Interviewer: The target is a DUF1801 domain-containing protein from Chitinophaga, with this sequence: MANKIDEFVTKLKHPLKAEIEEAIKIIRGASNDLDEDVKWGGPSFDYKEPMATMNPRITDYVVFIFHKGELIKDKSGLLEPAPKGKAYLKLHSMKEIKDNKMNIQNIVKTWIKIMNA

The starting minibinder is: MSGKKLSREEFLRRLREIFKEVEEEFGVPIVDYAEDVVLEVEMLRGIKNGGFTILNAEEVLFFVLMDGEDVDEELVERLLERVRELKEELAQ

Structure prediction before any mutation:
């Protein structure tokens, strides 16, 4: 069964394609309940409401925007505030992505907890 | 090449012109998001005061508008078309 994010990534021409694949794998591994799509020209993850969308137009790092990231009280410091209650997750290397696997997954799990409250 | 570099004021002015045109076309009040584009470029690229390029707008437009009230992908694609036209115009 073809997944829209997997199809997008298969065709993706991006200098950090391997890093994008690893970040997606980590997010996906946080929960079986995420809805996956390609929206706004990038991989998108939803749980009840939009959670995060990757911006593939920025090529010197991997960036996801968390649509309501201000609600996620992230103790790791990975989420940077963005305008209008959003937050950025910026990932600059494979090492950073792998070193922060648990922190990234905790962000996803916190979103799910908020949405289930 | 990133293209012609603009001051913060010139960058914002050009964006407001494009956004107003699309706002009139779609009937959706979006012109104020032009300032959010400037802010997102500053935050994602570390740019201050000057050195803005139209490519920077192209990079962030979807992130800025994706959660806008009554904003759909068609509207944002139209903005992107106008941004690309300006980029071509300034490259001449």

Designer: All structures and binding effects discussed here are computed, and none is measured.

Interviewer: What happens with F63M+V64M+V76H in the binder?

Designer: The modelled interface deteriorates sharply. On helix 3, F63 lies against target T53, M54, N55, V63 and I65; of these, methionine keeps only T53 and I65, adding a backbone hydrogen bond to K86. M64 still just grazes target K86. On helix 4, H76 settles against target W40 while binder E73 loses its packing there. No single swap can be blamed, and the starting design remains the parent.

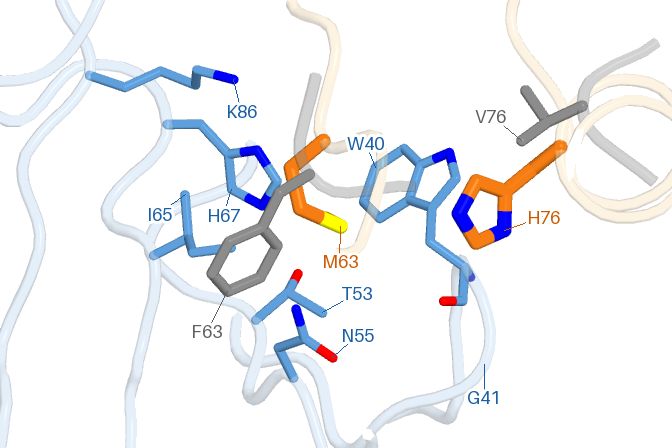
F63M and V76H near target W40, T53 and I65, with old side chains gray, new ones orange and target residues blue. Only one of the repeated predictions is pictured each time, with dashes for its possible hydrogen bonds; the description keeps to bonds found in a majority of the models.

Interviewer: What about R14Y+R45H+E59N?

Designer: This design is more likely to bind, by the model, and becomes the parent. On helix 2, H45 trades arginine's salt bridge with target D60 for packing on I58. On helix 3, N59 keeps the backbone hydrogen bond to target N55 and adds packing on R57. Position 14 makes no lasting target contact either way. The new packing may help, but the swaps share the credit.

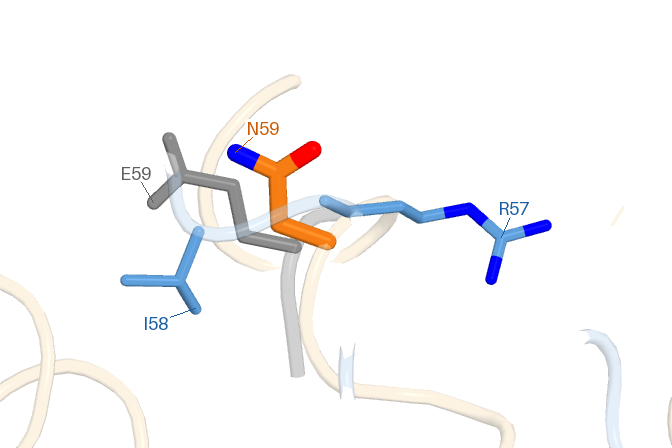
E59N beside target R57 and I58.

Interviewer: And F62Q+M66D+E73Q?

Designer: They are predicted to destabilize the complex severely, leaving no reliable binding arrangement. In the parent, all three residues touch target W40, and M66 also reaches I65 and H67. Polar and charged replacements for F62 and M66 probably suit that largely nonpolar patch poorly. The parent stays.

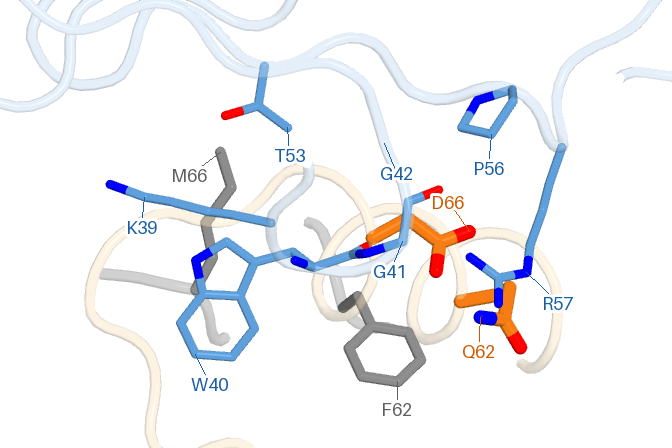
M66D and F62Q laid onto the parent's pose, near target W40 and T53.

Interviewer: What does L44R do?

Designer: It is expected to hurt badly, and the binder's placement becomes uncertain. L44, on helix 2, rests on target Y88 and makes a backbone hydrogen bond to Y61. A long, positive side chain may fit poorly by these rings and nearby target K90. Leucine stays.

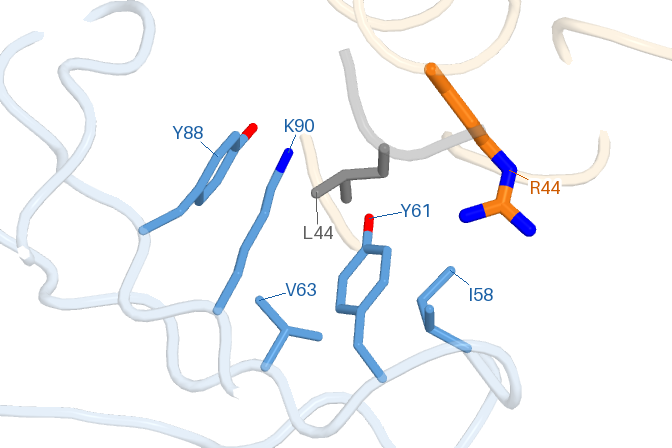
L44R among target Y61, Y88 and K90.

Interviewer: How does E40M fare?

Designer: The design is much less likely to bind, by the model. E40, on helix 2, touches target P83 and Y88 and hydrogen-bonds to Y88. Methionine retains only the Y88 packing. The missing polar partner for tyrosine plausibly outweighs gains elsewhere, including a salt bridge from binder D67 to target K86. Glutamate is kept.

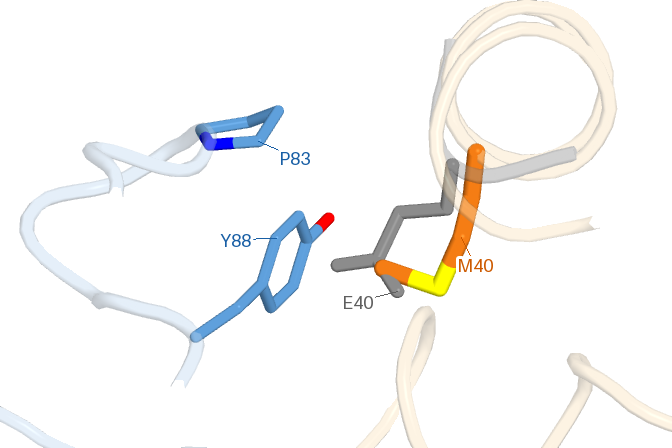
E40M next to target P83 and Y88.

Interviewer: And D67E, in the loop after helix 3?

Designer: The modelled interface deteriorates, so aspartate stays. Both acids hydrogen-bond to target H67 and lie against it, so the contacts don't explain the loss.

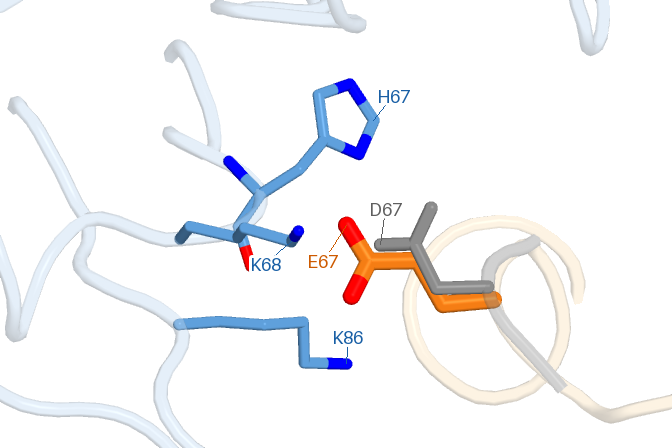
D67E with target H67, K68 and K86.

Interviewer: What comes of L39E+E40K+D67H?

Designer: Together they are expected to hurt greatly, and no dependable pose emerges. The parent uses L39 against target P83, E40 to bond with Y88, and D67 to bond with H67. Replacing both acids near target K84 and K86, one with a positive charge, may contribute. The parent is unchanged.

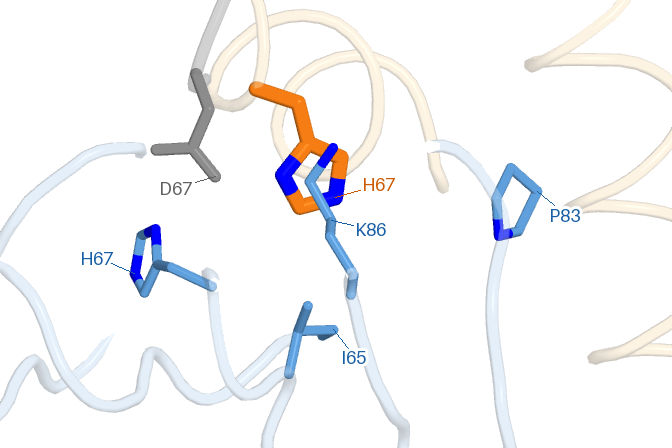
D67H laid onto the parent's pose, near target H67 and K86.

Interviewer: What about F63T?

Designer: It is predicted to stabilize the complex and is carried forward. Threonine gives up the ring's packing on target T53 and M54 but stays against N55 and I65. It gains a hydrogen bond to N55 and a backbone one to K86, while binder M66 regains target T53. A small hydroxyl-bearing residue seems to suit this partly polar spot.

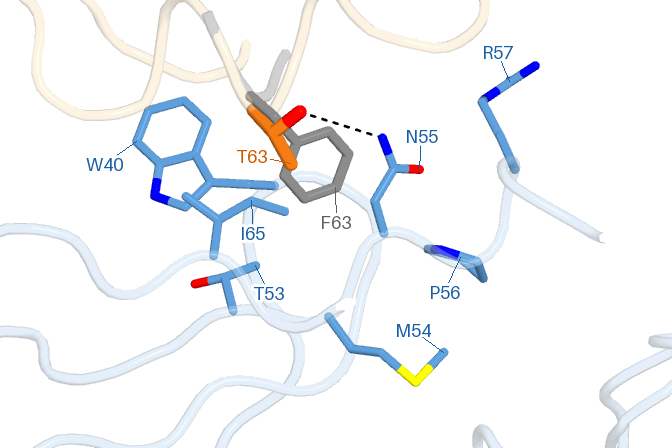
F63T among target T53, M54, N55 and I65.

Interviewer: And G68E?

Designer: The modelled interface holds about level, so glycine stays. This loop position goes from no stable contact to a salt bridge with target K84. However, binder D36, E40 and L44 lose packing on target K84, Y88 and I58, respectively, which may cancel the gain.

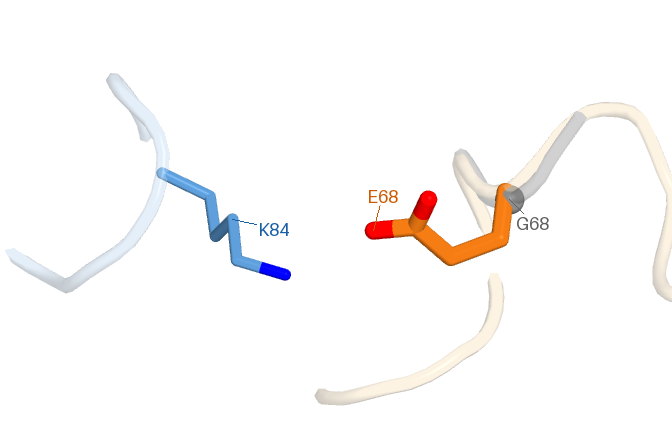
G68E beside target K84.

Interviewer: What does E58Q do?

Designer: It is expected to make little difference and isn't adopted. On helix 3, glutamate's salt bridge to target R57 gives way to a glancing contact. Binder R84 also stops crowding R57 with a like charge, perhaps compensating.

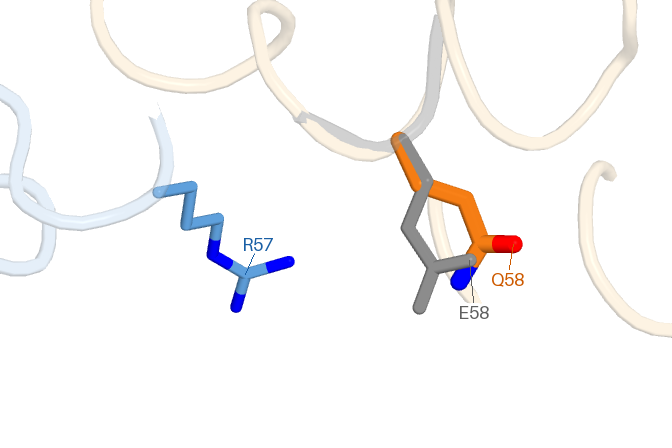
E58Q beside target R57.

Interviewer: How about M43Y+F62I+E73D?

Designer: This design is far less likely to bind, by the model, and is dropped. On helix 2, Y43 keeps methionine's contacts with target P83, Y88 and K90 but loses A82. I62 still meets target W40, whereas the shorter D73 loses glutamate's hydrogen bond to the W40 backbone and hardly reaches it. A loosened hold on W40 is one possible cause.

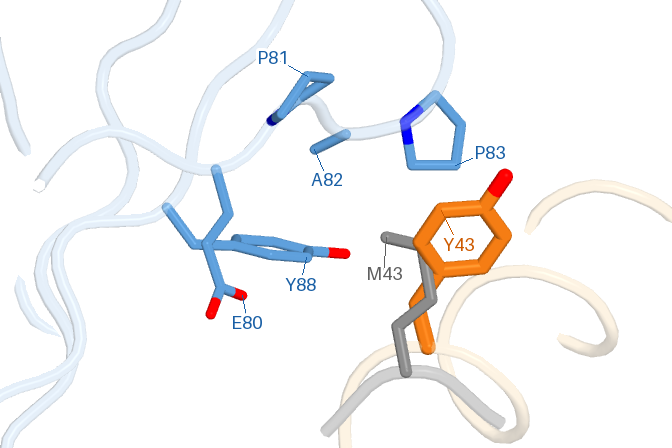
M43Y near target A82, P83 and Y88.

Interviewer: And L44N?

Designer: It is predicted to destabilize the complex strongly, so leucine stays. Asparagine keeps target Y88 and hydrogen-bonds to K90, but loses the I58 packing and the backbone bond to Y61. Binder M43 loses its own bond to target K90. Taken with L44R, this suggests the position needs a nonpolar side chain.

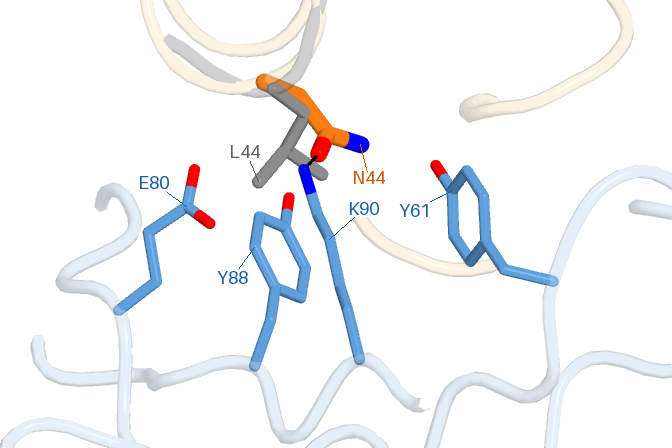
L44N near target Y61, Y88 and K90, with the old binder laid onto the new pose.

Interviewer: What happens with V60H?

Designer: It is expected to hurt and is set aside. Valine, on helix 3, only brushes target N55. Histidine packs on target I58, but binder L44 loses that contact, and M43 and T63 lose backbone bonds to target K90 and K86. The larger ring may displace its neighbors.

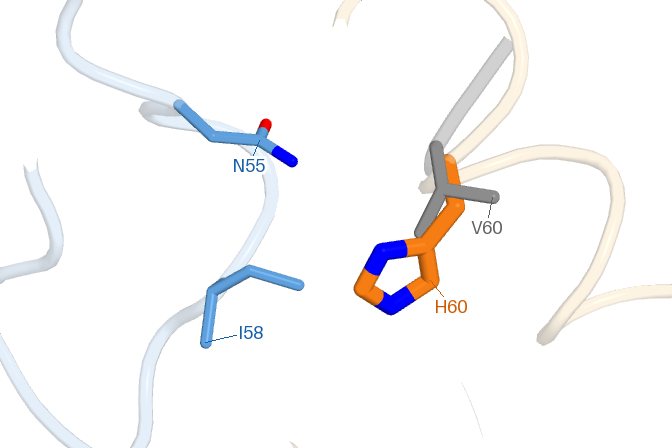
V60H near target N55 and I58.

Interviewer: And V64A?

Designer: The modelled interface improves, making this the new parent. Valine's backbone hydrogen bond to target K86 fades to a faint touch with alanine. Binder E40 gains packing on target P83, while L44 and T63 lose some contacts. These changes don't explain the benefit, though alanine generally favors helices.

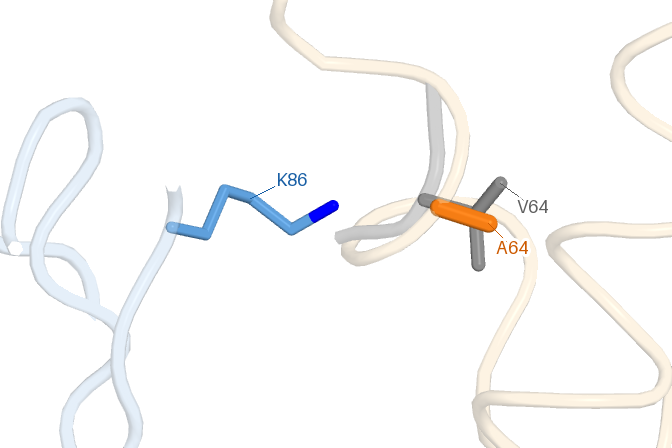
V64A beside target K86.

Interviewer: What about F62H?

Designer: The design is about as likely to bind as before, by the model, so phenylalanine stays. Histidine preserves the packing on target W40 and adds a hydrogen bond to its backbone, and binder V76 now touches W40 too. Either ring seems to serve.

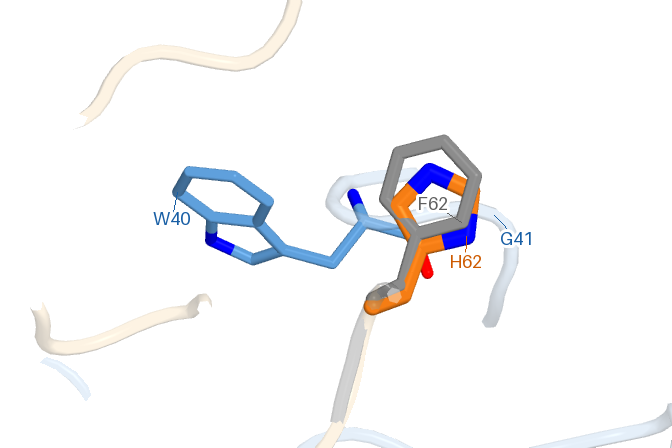
F62H with target W40 and G41.

Interviewer: And D72S?

Designer: Predicted stability is essentially unchanged, and the parent stands. Both aspartate and serine only skim target W40, so this loop side chain probably contributes little.

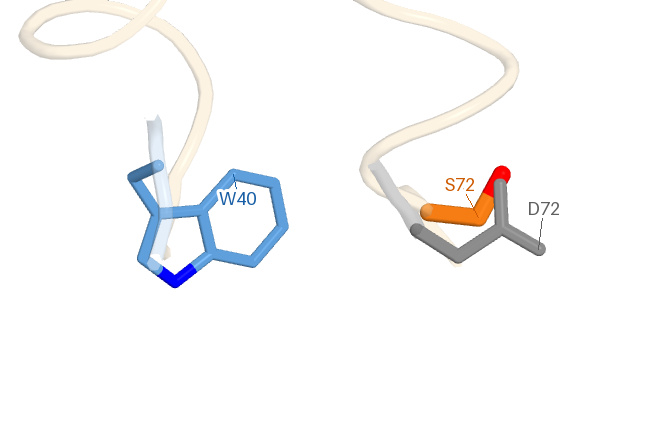
D72S near target W40.

Interviewer: How does M66V fare?

Designer: It is predicted to destabilize the complex, so methionine stays. From helix 3, M66 spans target W40, T53, I65 and H67. Valine keeps W40 and H67 and picks up K86, but misses T53 and I65. It is probably too short to fill the site.

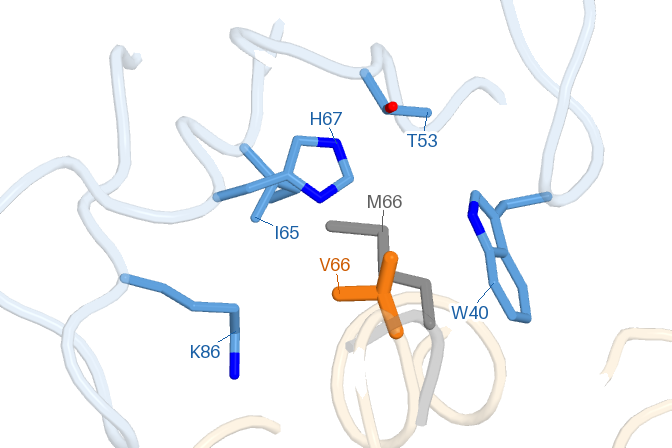
M66V among target W40, T53, I65, H67 and K86.

Interviewer: What about N59Q+T63F+D72T?

Designer: The modelled interface deteriorates, and the parent is retained. Q59 keeps asparagine's contacts and adds a bond to the target R57 backbone, while T72 remains peripheral. F63 spreads over target M54, N55, V63, F64, I65 and Y88, but lacks threonine's hydrogen bond to N55. Binder E40 and E58 lose salt bridges to target K86 and R57. This agrees with F63T alone, though it doesn't isolate position 63.

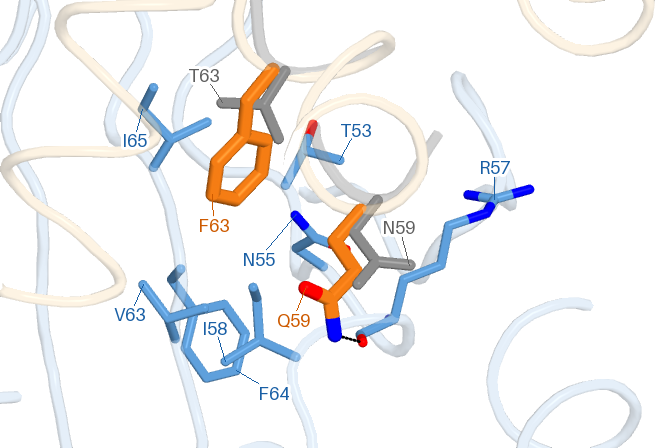
T63F and N59Q near target N55, R57, V63 and I65.

Interviewer: Which design is best overall?

Designer: The one carrying R14Y+R45H+E59N+F63T+V64A, which has a confidently modelled interface and is predicted to be far more likely to bind than the start: MSGKKLSREEFLRYLREIFKEVEEEFGVPIVDYAEDVVLEVEMLHGIKNGGFTILNAENVLFTALMDGEDVDEELVERLLERVRELKEELAQ

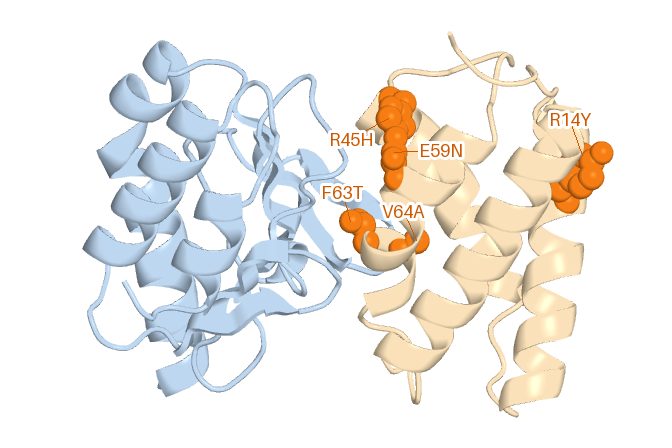
The final complex, with the target pale blue, the binder pale orange and side chains differing from the start as orange spheres.

Interviewer: What does this target want from a binder?

Designer: The predictions favor nonpolar packing secured by well-placed hydrogen bonds. On helix 2, they favor leucine at 44 against target Y88 and glutamate at 40 bonding to the same tyrosine, with L39 and M43 packing alongside. On helix 3, they favor methionine's reach at 66 across target W40, T53, I65 and H67, threonine at 63 for N55, and alanine at 64. Phenylalanine or histidine at 62 covers target W40, supported by binder E73, and aspartate at 67 suits target H67. H45 and N59 add packing, but have support only as part of a group.

The predictions argue against arginine or asparagine at 44, methionine at 40, histidine at 60, valine at 66 and glutamate at 67. Adding a salt bridge at 68 or removing one at 58 changes little, so extra contacts alone are no reason to expect stronger binding.